On bacterial mannose-6-phosphate isomerase, the binder covered a surface of strands and adjoining loops, where many charged side chains lay among a few hydrophobic ones. The binder was an antibody Fv with a heavy chain (HC) and a light chain (LC). Every structure and binding effect described here was predicted by computation, not measured.

Target sequence: MVTAYLALYERLIRLAARVDHRPWGSYYVYADRPDHKVKRIVVLPKKRLSLQLHHHRQEHWLVVAGRGIVTRNDERIEVGPGEAVDLPREARHRVENPGDEPLVFIEVQLGDSFGEDDIVRFEDDFGRAGTTSPDGR

Starting design: VH: QVQLQQSGPRLVRPSQTLSLTCAISGDSITNTNYKWNWIRQSPSRGLEWLGYTFVGRTTFNDYAVSVKSRITVNPDTSRNQFTLQLNSVTPEDTALYYCARAAPFGELDYWGQGTLVTVSS VL: QSALTQPASVSGSPGQSITISCTGTSSDIGDLDEVSWYQQHPDKAPKVLLYYVSYRASGVSSRFSGSKSGNTASLTISGLQAEDQADYHCSSETSDIRVVFGGGTKLTVL

Structure prediction before any mutation:
Amino acid sequence: MVTAYLALYERLIRLAARVDHRPWGSYYVYADRPDHKVKRIVVLPKKRLSLQLHHHRQEHWLVVAGRGIVTRNDERIEVGPGEAVDLPREARHRVENPGDEPLVFIEVQLGDSFGEDDIVRFEDDFGRAGTTSPDGR
Amino acid sequence: QVQLQQSGPRLVRPSQTLSLTCAISGDSITNTNYKWNWIRQSPSRGLEWLGYTFVGRTTFNDYAVSVKSRITVNPDTSRNQFTLQLNSVTPEDTALYYCARAAPFGELDYWGQGTLVTVSS
Amino acid sequence: QSALTQPASVSGSPGQSITISCTGTSSDIGDLDEVSWYQQHPDKAPKVLLYYVSYRASGVSSRFSGSKSGNTASLTISGLQAEDQADYHCSSETSDIRVVFGGGTKLTVL
Repeated sequence: MVTAYLALYERLIRLAARVDHRPWGSYYVYADRPDHKVKRIVVLPKKRLSLQLHHHRQEHWLVVAGRGIVTRNDERIEVGPGEAVDLPREARHRVENPGDEPLVFIEVQLGDSFGEDDIVRFEDDFGRAGTTSPDGR
Repeated sequence: QVQLQQSGPRLVRPSQTLSLTCAISGDSITNTNYKWNWIRQSPSRGLEWLGYTFVGRTTFNDYAVSVKSRITVNPDTSRNQFTLQLNSVTPEDTALYYCARAAPFGELDYWGQGTLVTVSS
Repeated sequence: QSALTQPASVSGSPGQSITISCTGTSSDIGDLDEVSWYQQHPDKAPKVLLYYVSYRASGVSSRFSGSKSGNTASLTISGLQAEDQADYHCSSETSDIRVVFGGGTKLTVL
């Protein structure tokens, strides 16, 4: 039974057709403004997003469908529909979908920069082999 | 401090079910920061991850492809332990079996003492 | 056969540095940073040395360091000591949320 809201969302996604496909799933950008960015993210069953850290933004995730496990620093947080997770600046984070259904969430980014150049990847940022992670305390 | 104590038979006949238990002290199996794993080790194959259980509001399991058709990992929250069941064993399943806790970045930070299981007639 | 390839053995003299490699596919190790290293002395369970490529576990000497480039992770032991003689294992959590291990490396201190 499809409501008018579901039909509208499906239509808007198809008409906007800027879905970015990745090995783990996909995302669509709803808003990209100087002070915020909003995405809809889909994580396929048995997939995960890369662990990331941002210097210049915080993120807020609201789960729309499915269930997942969010790693935030030294915690794992189970999430499901209607639940939210806050990801402050400098927090190492990722999400995994250990289940059999897609995990869908809305991500809101707040801060000064939202480019891919504000993503700290381990290879690029750790010439200091063997250091203890801030989240390892 | 966290300790993982293994128990179970050390000799199993071919075609039967291998069953091992890992009892947890100093932590809870329902601690959502951790996944609870079984690993085995043999001279020919080295360390081999078998599977995990994660116990939160939802219990999740996954297993190595090589054993997925024969394996079950079951949590027992009332006894704070988890079990390995491996069905239809053959001599190729002879190995030293470990349970281990996986911390949030995947590191296996506490290991059981190991149980050498021999599959033989 | 192991999903991750390590040299079967390495050796070094006290005071030297040695490096152990760990190589796999993009999906097993290259695309991910969930790489751990374990030390295993005879008749003992493995003990975690490093996680997340280069972070040291609690109590692990700064002589142990790690790095990763492309599909290859590396463990480096500087200032080699007799007690470093052991087996060393790498592991990775794959893109499918499973764990793979290397075949192991026997380090001999000469």

Numbering runs sequentially along each chain, and binder residues carry the prefix HC or LC. At the start, the HC lay against the strands bearing target I69, R76 and E78, while the LC reached the loops around target R48 and F122. Each step made one change to the current lead, the best design so far, and was compared with it.

## Step 1: LC D33Y

With LC D33Y, the design ranked worse. The aspartate, in CDR-L1, had rested against target F122. Tyrosine might seem a natural partner for that ring, but the variant could not be placed reliably on the target, leaving the cause uncertain.

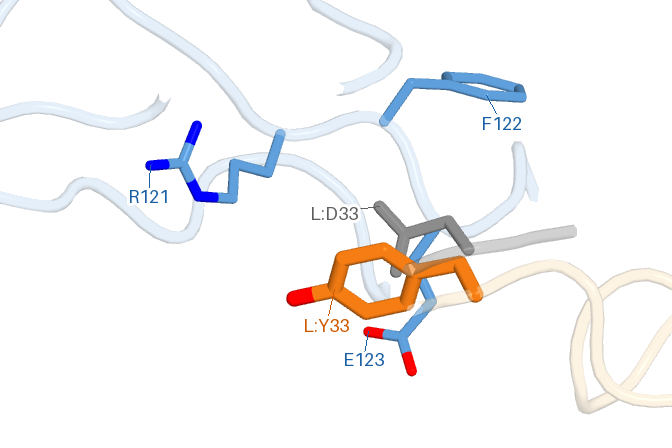
LC D33Y is shown near target R121, F122 and E123, with the old side chain gray, the new one orange and target residues blue. Each close-up shows one of several predicted models, with close polar atoms joined by dashes; the text follows the consensus of the predictions, so the two can differ.

## Step 2: LC D31L

Predicted affinity decreased sharply with LC D31L. This CDR-L1 aspartate had only grazed target S50, and the leucine variant gave no trustworthy model of the complex. So light a contact did not explain so large a loss.

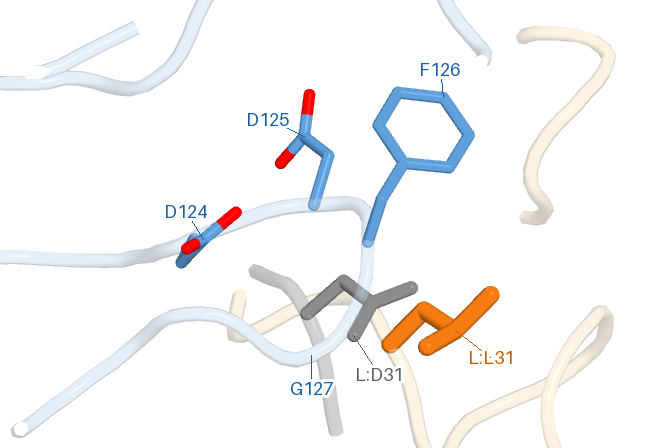
LC D31L is shown with target D124, D125, F126 and G127.

## Step 3: LC L32Y

LC L32Y was predicted to improve binding and became the current lead. Leucine had scarcely reached target R48 from CDR-L1. Tyrosine lay against R48 and S50 and hydrogen-bonded to the R48 backbone, suggesting that a ring with a polar tip suited this loop. HC P104 also gained contact with target R76.

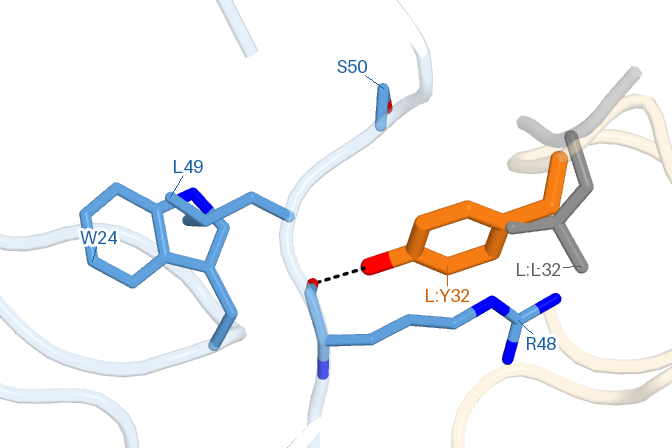
LC L32Y appears beside target W24, R48, L49 and S50.

## Step 4: HC F54W

HC F54W, in CDR-H2, ranked better and was kept. Tryptophan preserved phenylalanine's contact with target I69 and extended to E78, so its broader ring probably covered the strands more fully. Elsewhere, HC N33 gained packing against target E75, while HC T58 and HC P104 lost theirs against target R67 and R76, respectively.

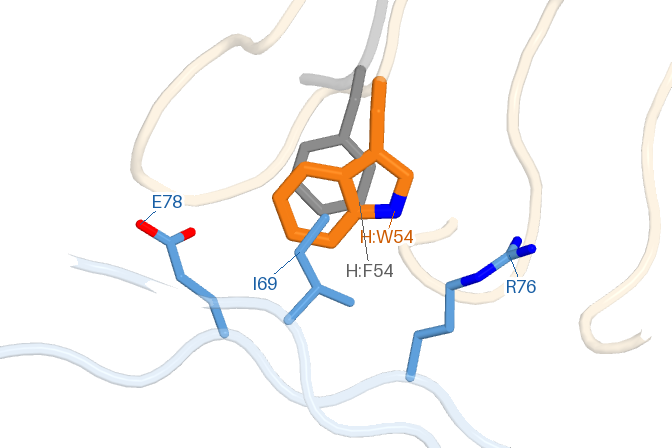
HC F54W is drawn with target I69, R76 and E78.

## Step 5: HC W54Y

HC W54Y ranked far worse, and tryptophan stayed. Whereas tryptophan had spanned target I69 and E78, the tyrosine variant had no dependable binding geometry. Of the three aromatic residues tried, the largest fared best, perhaps because it offered the most nonpolar surface.

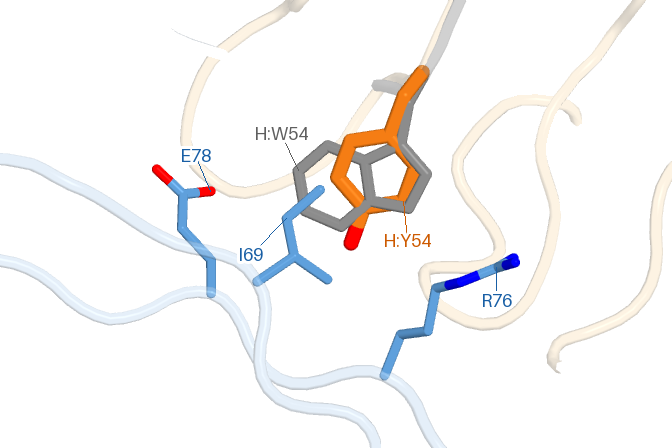
HC W54Y is overlaid on the earlier design's pose, beside target I69, R76 and E78.

## Step 6: HC A102L

Predicted affinity increased with HC A102L, which was carried forward. Both alanine and leucine at this CDR-H3 position made only marginal contact with target R76. HC F105 gained contact with target F122, but other interactions disappeared, including a hydrogen bond from the HC P104 backbone to target R76. The contacts offered no clear explanation for the gain.

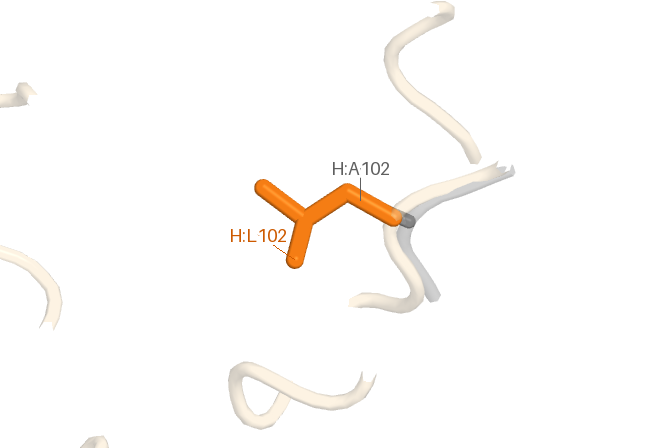
HC A102L is shown with no target residue close enough to be drawn.

## Step 7: LC E93Y

LC E93Y ranked better and joined the current lead. This CDR-L3 position kept its backbone hydrogen bond to target R48, while tyrosine added packing against R48, R94 and E96 and a hydrogen bond to E96. In the starting design, the glutamate had paired with target R94 but also sat near E96, so relief of charge repulsion may have contributed.

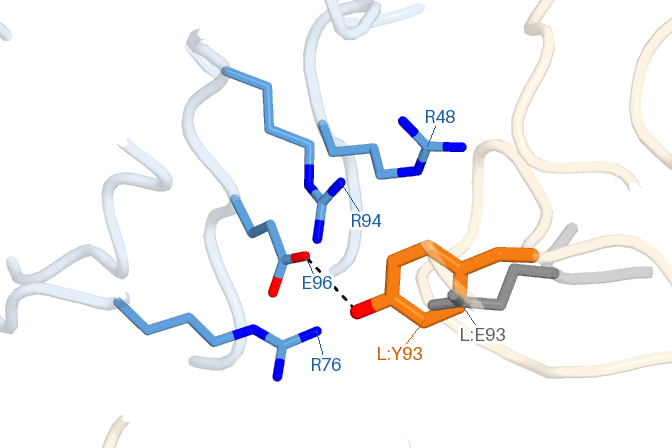
LC E93Y appears among target R48, R76, R94 and E96.

## Step 8: LC I97S

LC I97S was predicted to impair binding severely. From CDR-L3, isoleucine had nestled against target K46, K47, R48, E96 and N97, whereas serine merely brushed K46, R48 and E96. Long charged side chains have hydrocarbon segments, which probably favored the larger, nonpolar partner.

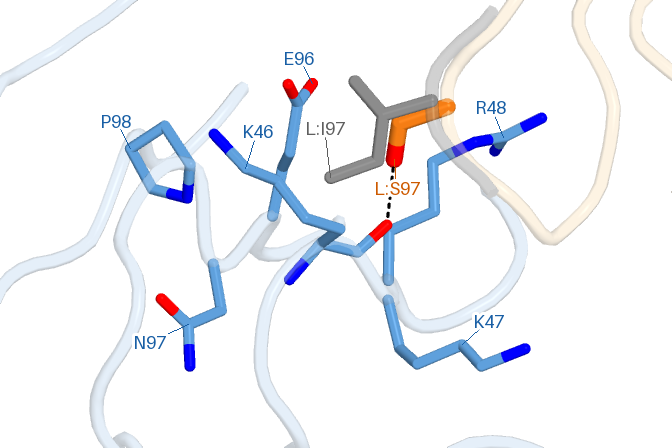
LC I97S is shown with target K46, K47, R48, E96, N97 and P98.

## Step 9: LC V53F

With LC V53F, in CDR-L2, predicted affinity decreased. Phenylalanine retained valine's contact with target F122 and added E123. However, neighboring LC Y52 lost its hydrogen bond to the target L51 backbone and its contact with R121. The added bulk may have disturbed its surroundings.

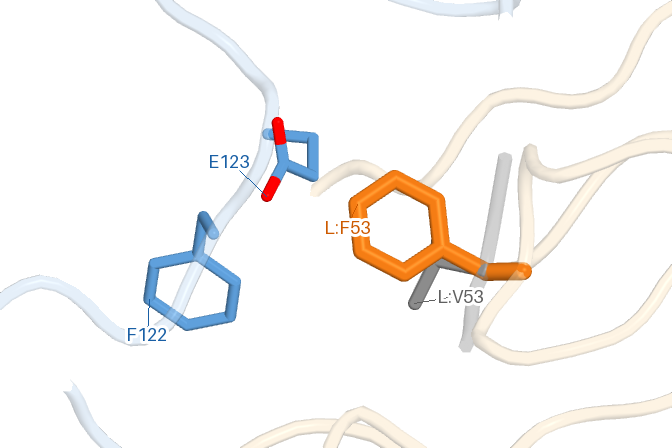
LC V53F is drawn beside target F122 and E123.

## Step 10: LC R56L

LC R56L left the ranking essentially unchanged and was not adopted. The CDR-L2 arginine had touched target G130 and T131 and hydrogen-bonded to the G130 backbone. Leucine made no lasting contact, suggesting that those interactions contributed little.

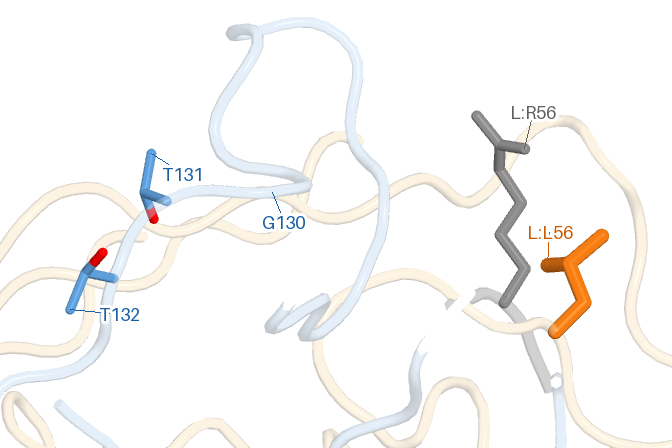
LC R56L appears with target G130, T131 and T132.

## Step 11: LC E34Y

The LC E34Y variant ranked far worse. Glutamate at this CDR-L1 position had formed salt bridges with target R48 and R94 and rested against L51. No reliable complex emerged with tyrosine, whose neutral ring presumably could not replace the charge pairing.

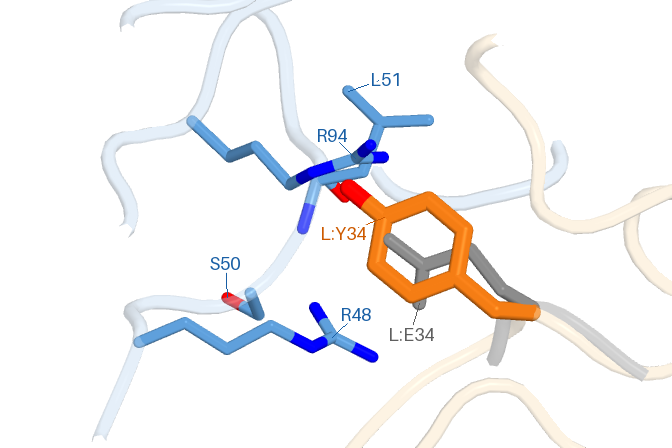
LC E34Y is superimposed on the earlier design's pose, with target R48, S50, L51 and R94.

## Step 12: LC E34R

LC E34R caused a large decrease in predicted affinity. The variant's placement was uncertain, but a positive charge where glutamate had bridged target R48 and R94 would be expected to repel both. Together with the tyrosine result, this pointed to a need for negative charge here.

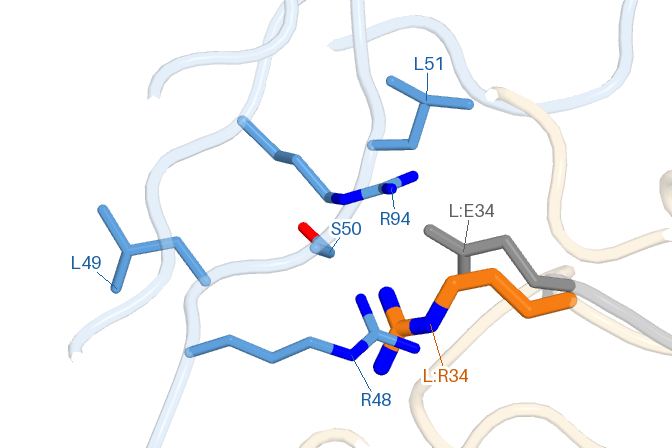
LC E34R is laid onto the earlier design's pose, near target R48, L49, S50, L51 and R94.

## Step 13: LC D33S

LC D33S was predicted to impair binding. In the current lead, the aspartate formed a salt bridge with target R121 and lay against R121 and F122. Serine only skimmed this loop, and the LC D31 backbone lost its hydrogen bond to target R121. Both serine and tyrosine had now ranked below aspartate, plausibly because they lacked its charge.

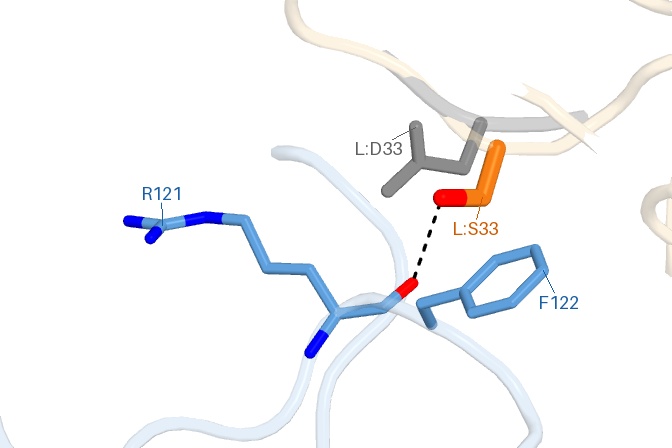
LC D33S is shown next to target R121 and F122.

## Step 14: LC D96W

LC D96W ranked about the same, so aspartate was retained. The change exchanged a CDR-L3 salt bridge with target K47 for packing against K46 and K47, and the two kinds of interaction may have roughly balanced.

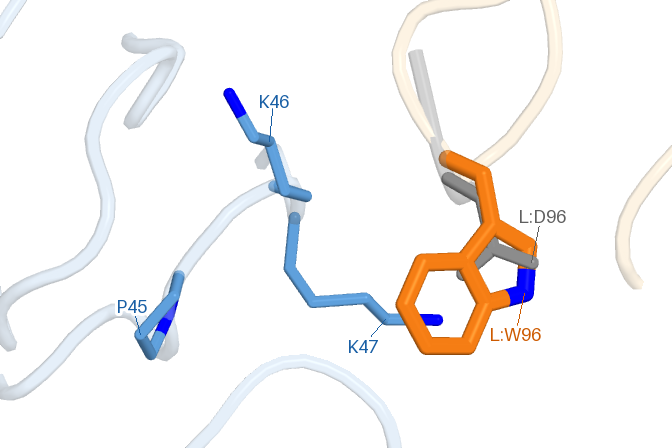
LC D96W is drawn with target P45, K46 and K47.

## What the predictions favored

The best design emerged at step 7 and combined HC F54W/A102L with LC L32Y/E93Y. It ranked far better than the start, and its interface was predicted with confidence.

Final design: VH: QVQLQQSGPRLVRPSQTLSLTCAISGDSITNTNYKWNWIRQSPSRGLEWLGYTWVGRTTFNDYAVSVKSRITVNPDTSRNQFTLQLNSVTPEDTALYYCARLAPFGELDYWGQGTLVTVSS VL: QSALTQPASVSGSPGQSITISCTGTSSDIGDYDEVSWYQQHPDKAPKVLLYYVSYRASGVSSRFSGSKSGNTASLTISGLQAEDQADYHCSSYTSDIRVVFGGGTKLTVL

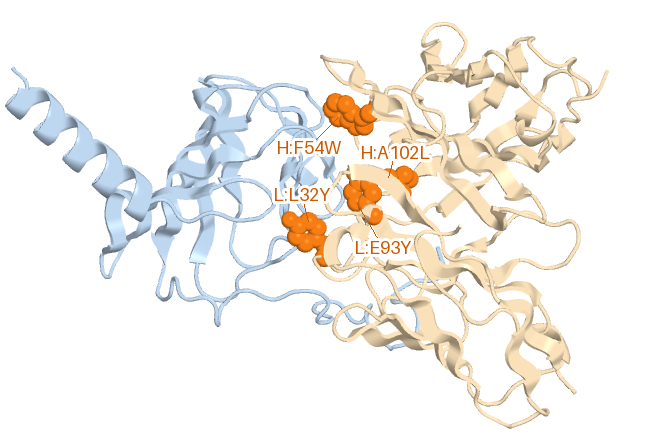
The whole final complex shows the target in pale blue, the binder in pale orange and the side chains that differ from the start as orange spheres.

The predictions favored aromatic side chains that widened the contact: tryptophan at HC 54 over target I69 and E78, and hydrogen-bonding tyrosines at LC 32 and LC 93 around target R48. They also favored glutamate at LC 34 facing target R48 and R94, aspartate at LC 33 beside target R121, and isoleucine at LC 97 against the target K46–R48 loop. Leucine at HC 102 and aspartate at LC 31 were preferred for less evident reasons, while LC 56 and LC 96 each tolerated the replacement tried.

For predicted affinity, the changes to avoid were removing the CDR-L1 acids, putting a small polar residue at LC 97, enlarging LC 53 to phenylalanine, and placing tyrosine at HC 54.